Q: What chemical problem does this site pose?

A: The target, an archaeal DUF296 domain-containing protein, presents a helix rich in greasy side chains, bordered by acidic loops. A binder has to cover that surface while accommodating the polar groups in and around it. All structures and binding effects here come from prediction, and experiments might show something different.

Q: The target sequence is: MIMQSRETSDGFVVLKLDDGEDVMICLNIAILDHKIESAFIVAGIGMLRDAEIGFFNGGGYEKKLLAEPHELTSLQGSISTLDEVIIHLHCNLADASHRIIGGHLFSAKACVLNEILIKKTDVRLGRKLNPDTGLKELYLA

The starting minibinder, to which the edits apply, is: SEAEERKRLIYESYEQIKKISAINGDTDTSNLLFKFVIFVKENLGVDDPDDLDLDIVRRAHKLLKKKLAEEEQ

Folding the sequences together gives this model.
Amino acid sequence: MIMQSRETSDGFVVLKLDDGEDVMICLNIAILDHKIESAFIVAGIGMLRDAEIGFFNGGGYEKKLLAEPHELTSLQGSISTLDEVIIHLHCNLADASHRIIGGHLFSAKACVLNEILIKKTDVRLGRKLNPDTGLKELYLA
Amino acid sequence: SEAEERKRLIYESYEQIKKISAINGDTDTSNLLFKFVIFVKENLGVDDPDDLDLDIVRRAHKLLKKKLAEEEQ
Repeated sequence: MIMQSRETSDGFVVLKLDDGEDVMICLNIAILDHKIESAFIVAGIGMLRDAEIGFFNGGGYEKKLLAEPHELTSLQGSISTLDEVIIHLHCNLADASHRIIGGHLFSAKACVLNEILIKKTDVRLGRKLNPDTGLKELYLA
Repeated sequence: SEAEERKRLIYESYEQIKKISAINGDTDTSNLLFKFVIFVKENLGVDDPDDLDLDIVRRAHKLLKKKLAEEEQ
């Protein structure tokens, strides 16, 4: 079980994740393989299982584990590595009744497969703690 | 093939780092690459990610497996 990734001449990275693969692990592999410094996750589709999603309530995250498979109808985010590696993901997931739930994605496994598109950017993305929110806030270097 | 083995061992190494980190109270999975690079530098003396060939990855994987077993005791 080995994810595939390919980079285009204009800085897109296409990923195919296999069933059972950890989404965050595979994104970390893509960062290594394609020397990603700063990028956006433009799109992601497929299915996820064991998705942990969250909602920021001002003091922390309210988390929910979705153990059952869900259709991944959108995945977006950013990758910043300037100060530390942060993969910031948001998603929408559809259950078997076609109801949508989503939020900040902390972890998930690919179910069946995932198809992910990443765009590398030459705008250098960093993160620094905002003490008012307790969150590591994006800055453009 | 060697490329497939290297990728599999990196994947397994990230799983090991994820588990070790969780035992130590760190559940952030964004920075597995960074932790892997630091581990390799500190234990094997390889600074440049471009130098993570199959031999280095095999050695790192073995050391991480041992470290995880020690942390789980």

How do they meet?

A: The binder's first helix lays Tyr11 and Tyr14 against target Ile25 and Ile29. The following loop and the start of its second helix gather around target Asn28. Binder Lys18 and Asp50 form salt bridges with target Asp22 and Lys35, respectively.

Q: What does I10V+Y11W do in the first helix?

A: It is predicted to impair binding greatly. Val10 packs on target Ile29 and Leu32, and Trp11 adds Cys26, but tyrosine's hydrogen bond to the target's Asp22 backbone disappears. Extra packing may not repay that loss.

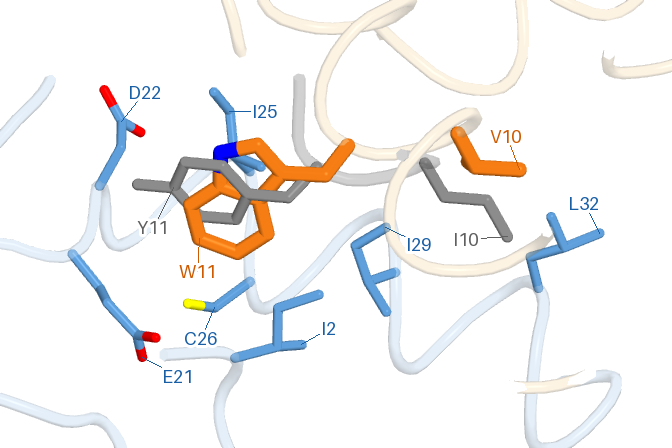
I10V+Y11W near target Asp22, Ile25, Ile29 and Leu32, with old side chains gray, new ones orange and target residues blue. Only one of the repeated predictions is pictured each time, with dashes for its possible hydrogen bonds; the text counts only contacts that most of the models share.

Q: And L32T+L33F, at the start of the second helix?

A: The modelled interaction gets weaker. Both positions keep their backbone hydrogen bonds to target Asn28, and Phe33 keeps leucine's partners. The shorter Thr32 no longer reaches target Ile25, a plausible cost.

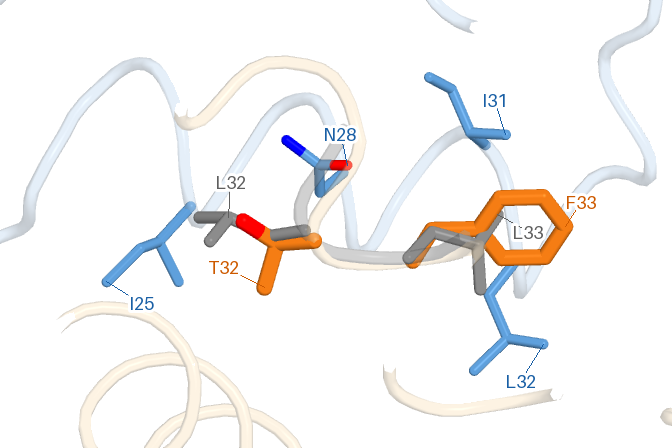
L32T+L33F with target Ile25, Asn28, Ile31 and Leu32.

Q: How does I10M+N31L fare?

A: It scores far below the running best. Met10 hardly meets the target. In the loop, Leu31 rests on target Glu84, while neighboring binder Leu32 loses its packing and backbone bond to target Asn28, suggesting a disturbed loop.

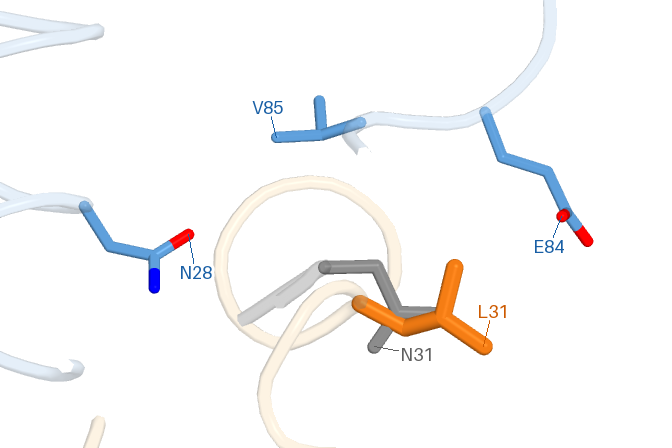
N31L beside target Asn28, Glu84 and Val85.

Q: What about E4R+R6Q, near the binder's N-terminus?

A: Predicted binding is essentially unchanged. Arg4 gains packing on target Ile2, and Gln6 gives up only a fleeting contact with target Asp33. Both positions seem peripheral.

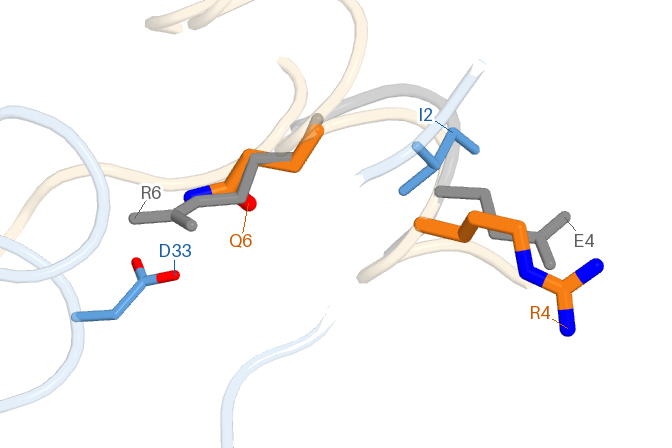
E4R+R6Q with target Ile2 and Asp33.

Q: And R6Q+L32F?

A: This candidate scores level with the running best. Gln6 again has no lasting contact. Phe32 retains target Ile25 and Asn28 and adds Met24, so a ring appears to fit, without a net gain.

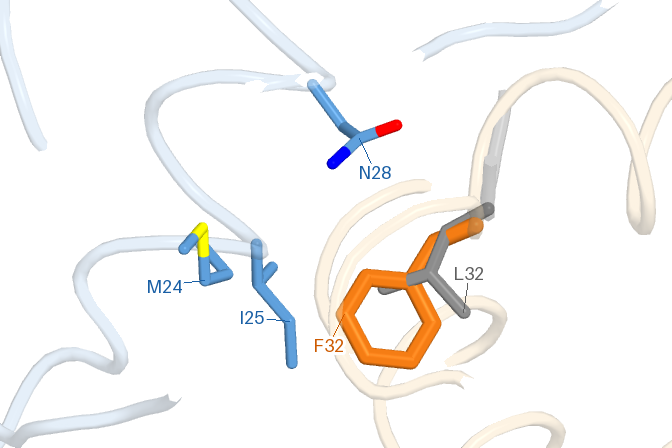
L32F against target Met24, Ile25 and Asn28.

Q: What follows from Y11F+T29Q?

A: The modelled interaction gets much weaker. Gln29, in the loop, keeps threonine's contacts. Phe11 still packs but has no hydroxyl to bond with the target's Asp22 backbone. That echoes the tryptophan edit and suggests the hydroxyl matters, though neither edit comes alone.

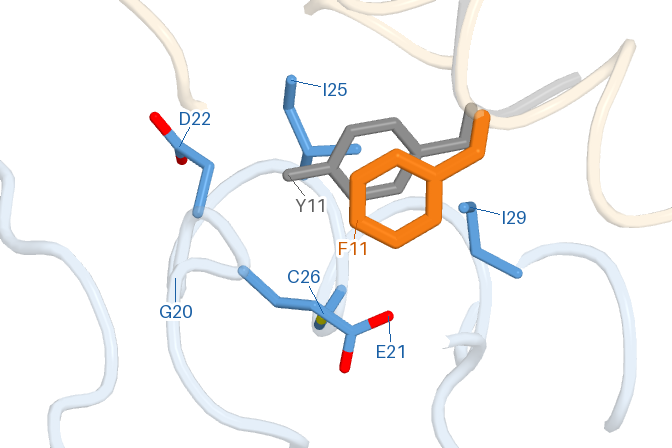
Y11F among target Glu21, Asp22, Ile25, Cys26 and Ile29.

Q: How about K7I+Y14Q, both in the first helix?

A: The pair is predicted to impair binding severely. Ile7 loses lysine's hydrogen bond to the target's Met3 backbone. Gln14 bonds to target Asn28 and the Ile25 backbone but leaves Ile29. New polar bonds may be a poor substitute for a ring over this greasy patch.

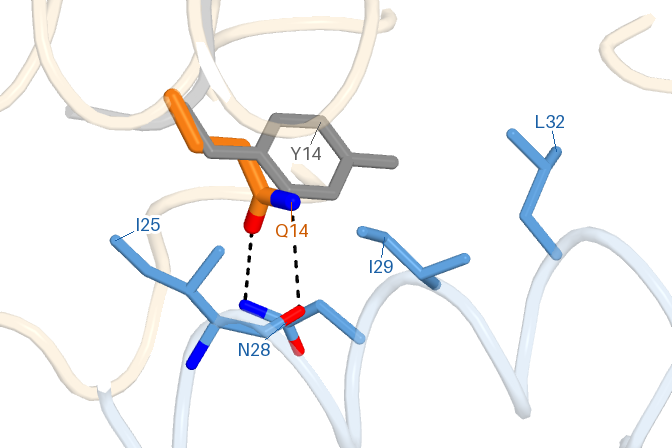
Y14Q with target Ile25, Asn28 and Ile29.

Q: What does K7E+D50N do?

A: It scores well below the running best, by a large margin. Glu7 loses the bond to target Met3 and brings negative charge near target Asp33. In a later binder loop, Asn50 reduces the salt bridge with target Lys35 to a hydrogen bond. Both changes look electrostatically unfavorable.

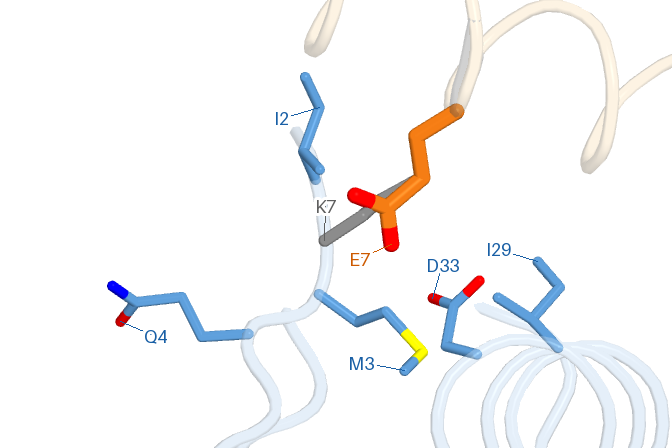
K7E near target Ile2, Met3 and Asp33.

Q: And L33I+D50E?

A: Predicted binding gets weaker. Ile33 loses leucine's backbone bond to target Asn28 and its packing on target Leu32. Glu50 keeps the charge but not the salt bridge to target Lys35. Shape and reach seem to count even in conservative swaps.

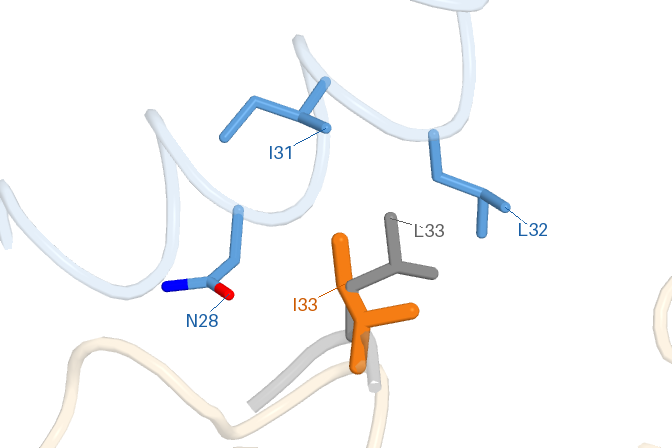
L33I with target Asn28, Ile31 and Leu32.

Q: Where does K7D+L32Q land?

A: Far below the running best. Asp7 abandons target Ile2 and Met3 and sits near the like-charged Asp33. Gln32 hydrogen-bonds to target Asn28 but gives up leucine's packing there and on Ile25. Repulsion and lost hydrophobic cover could both contribute.

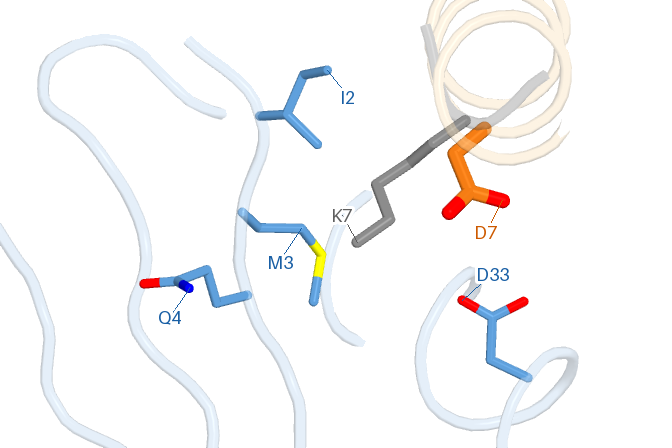
K7D with target Ile2, Met3, Gln4 and Asp33.

Q: What about P49I+L52F, in the later loop?

A: The modelled interaction stays about as strong. Ile49 settles onto target Leu32, which proline only grazes, while Phe52 loses leucine's contact with that residue. One contact may simply replace the other.

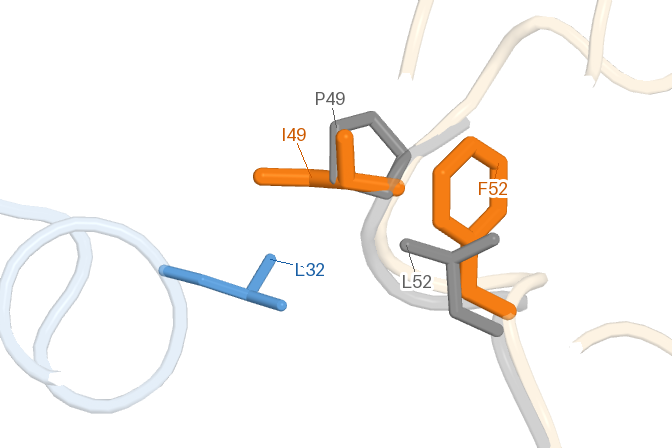
P49I+L52F around target Leu32.

Q: How does Y14F+K18Q fare in the first helix?

A: It is predicted to improve binding and becomes the running best. Phe14 keeps the packing on target Ile25, Asn28 and Ile29, and Gln18 replaces the salt bridge to target Asp22 with a hydrogen bond. Shedding a hydroxyl beside greasy residues may help, but the contacts don't show which edit is responsible.

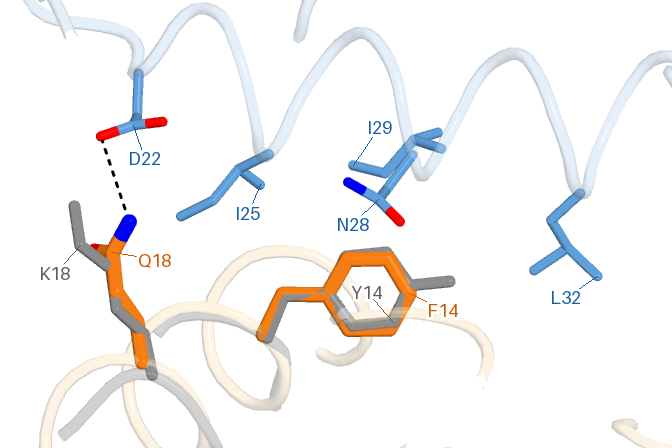
Y14F+K18Q with target Asp22, Ile25, Asn28 and Ile29.

Q: On that design, what does R6L+F14I do?

A: The modelled interaction gets far weaker. Leu6 makes no steady contact. Ile14 holds target Ile25 but loses Asn28 and Ile29, so hydrophobicity alone seems insufficient without the ring's breadth.

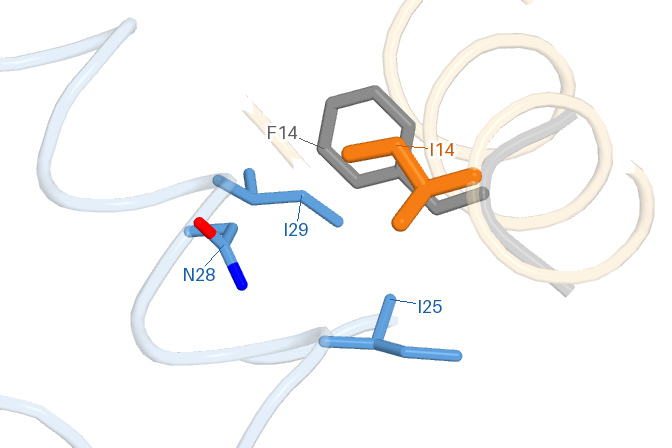
F14I facing target Ile25, Asn28 and Ile29.

Q: And Y11W+L32Y?

A: This scores below the running best. Tyr32 adds target Met24, as phenylalanine does. Trp11 again lacks the bond to the target's Asp22 backbone, and binder Lys7 and Ser30 lose bonds to the target backbone too. Position 11 is the likelier culprit.

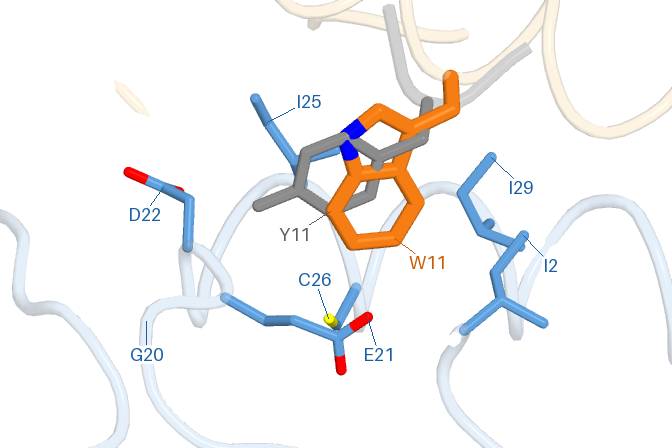
Y11W with target Glu21, Asp22, Ile25, Cys26 and Ile29.

Q: What comes of Q18A+D26Y?

A: Predicted binding barely moves. Ala18 drops the hydrogen bond to target Asp22, and loop position 26 stays clear of the target with either side chain. The bond from position 18 appears dispensable.

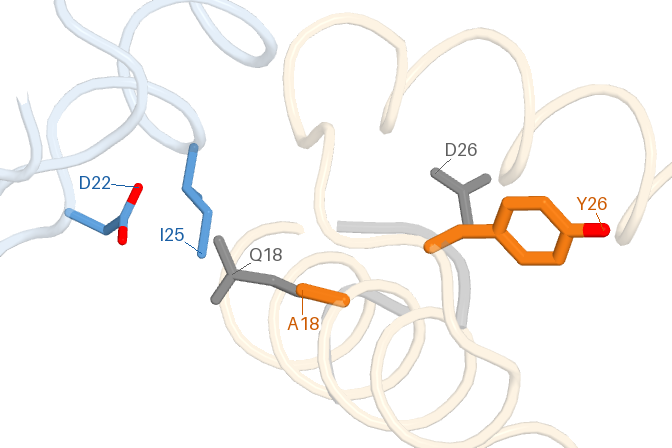
Q18A+D26Y with target Asp22 and Ile25.

Q: What about D28H+T29S, in the loop after the first helix?

A: The modelled interaction gets stronger, and both edits are carried forward. Where aspartate has no steady partner, His28 hydrogen-bonds to target Glu52 and packs on Phe106. Ser29 largely releases target Met24, while binder Ser30 picks it up and bonds to the target's Ile87 backbone. Histidine's polar ring plausibly suits an acid beside an aromatic, though the edits aren't separated.

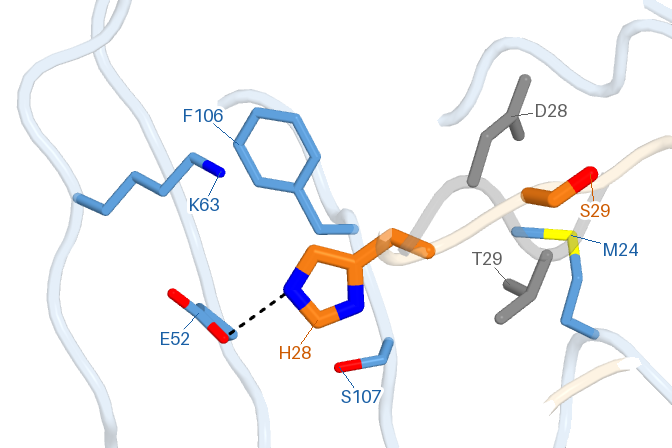
D28H+T29S near target Met24, Glu52 and Phe106.

Q: How does R8Y+S30L compare?

A: It is predicted to impair binding heavily. Tyr8, in the first helix, packs on target Ile2, but Leu30 loses all of serine's contacts, including bonds to the target's Val85 and Ile87 backbone. Binder His28 also lets go of target Glu52. The loop probably needs something small and polar here.

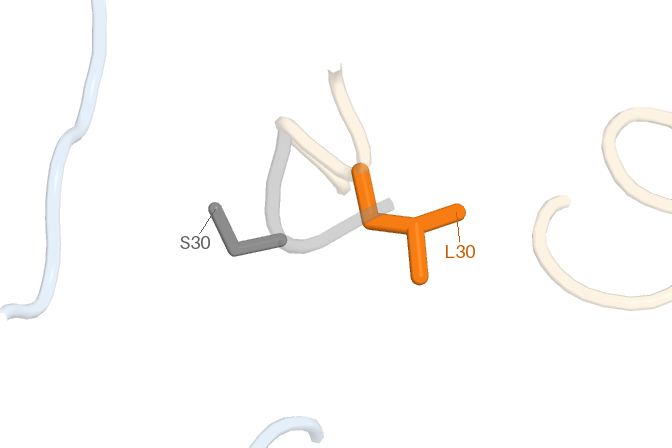
S30L, with the old binder laid onto the new pose and no target residue near enough to draw.

Q: And Q18R+N31L?

A: That candidate scores far below the running best. Arg18 forms a salt bridge with target Asp22. Leu31 keeps target Glu84 but loses asparagine's hydrogen bonds to the Val85 backbone, and binder His28 loses its bond to target Glu52 and its packing on Phe106. As with the earlier N31L, a disturbed loop is a reasonable inference.

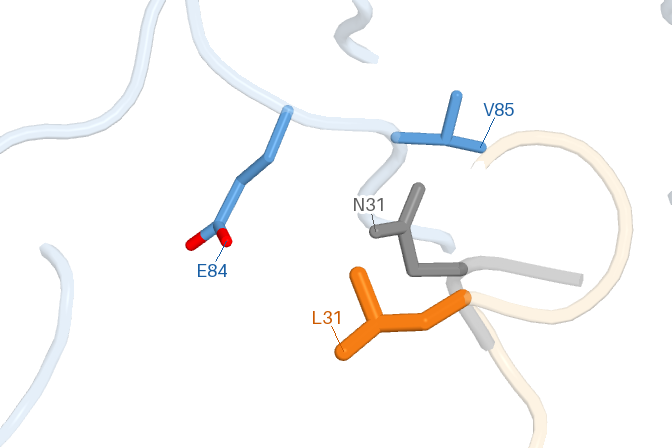
N31L with target Glu84 and Val85.

Q: What does H28Q+F34L do?

A: Modelled binding gets weaker. Gln28 leaves target Glu52 and Phe106. In the second helix, Leu34 only brushes target Val85, whereas phenylalanine covers Thr81, Asp83, Glu84 and Val85. Losing either ring could explain the drop.

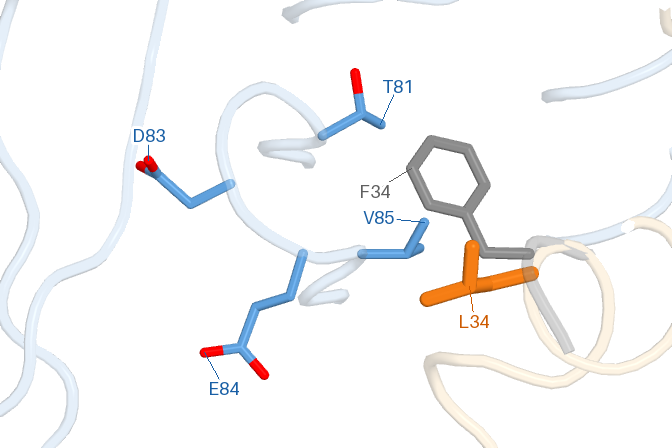
F34L beside target Thr81, Asp83, Glu84 and Val85.

Q: Which design comes out best overall?

A: The one carrying Y14F+K18Q+D28H+T29S. It scores far above the start, and its interface is predicted with confidence.

Its sequence is: SEAEERKRLIYESFEQIQKISAINGDTHSSNLLFKFVIFVKENLGVDDPDDLDLDIVRRAHKLLKKKLAEEEQ

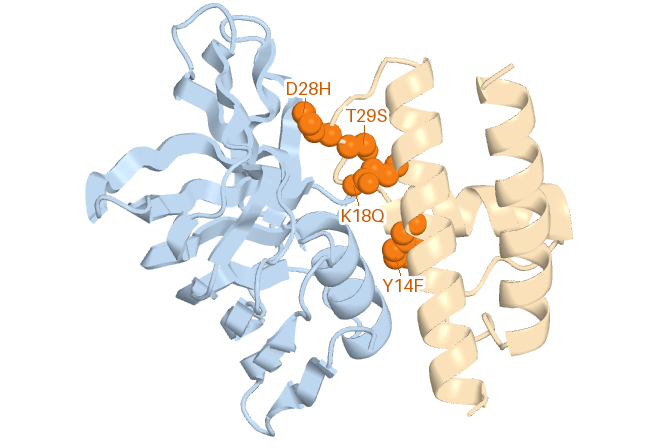
The whole final complex, with the target pale blue, the binder pale orange and side chains that differ from the start as orange spheres.

Q: So what does this target want from a binder?

A: The predictions favor broad hydrophobic cover of its helix, edged by well-placed hydrogen bonds. On the binder's first helix, that means Lys7 reaching the target's Met3 backbone, Tyr11 offering its hydroxyl to the Asp22 backbone, and Phe14 spanning Ile25, Asn28 and Ile29. In the loop, they favor His28 against target Glu52 and Phe106, with small polar Ser30 and Asn31 bonding to the backbone around target Val85 and Ile87. Binder Leu32 and Leu33 hold target Asn28 through their backbones, with phenylalanine tolerated at 32. Binder Phe34 covers the target's acidic loop, and Asp50 pairs with target Lys35.

The candidates that score lower suggest avoiding acids at binder position 7, losing the hydroxyl at 11 or the ring at 14, leucine at 30 or 31, and threonine or glutamine at 32. Because the edits come in pairs, each of these single-position preferences remains an inference.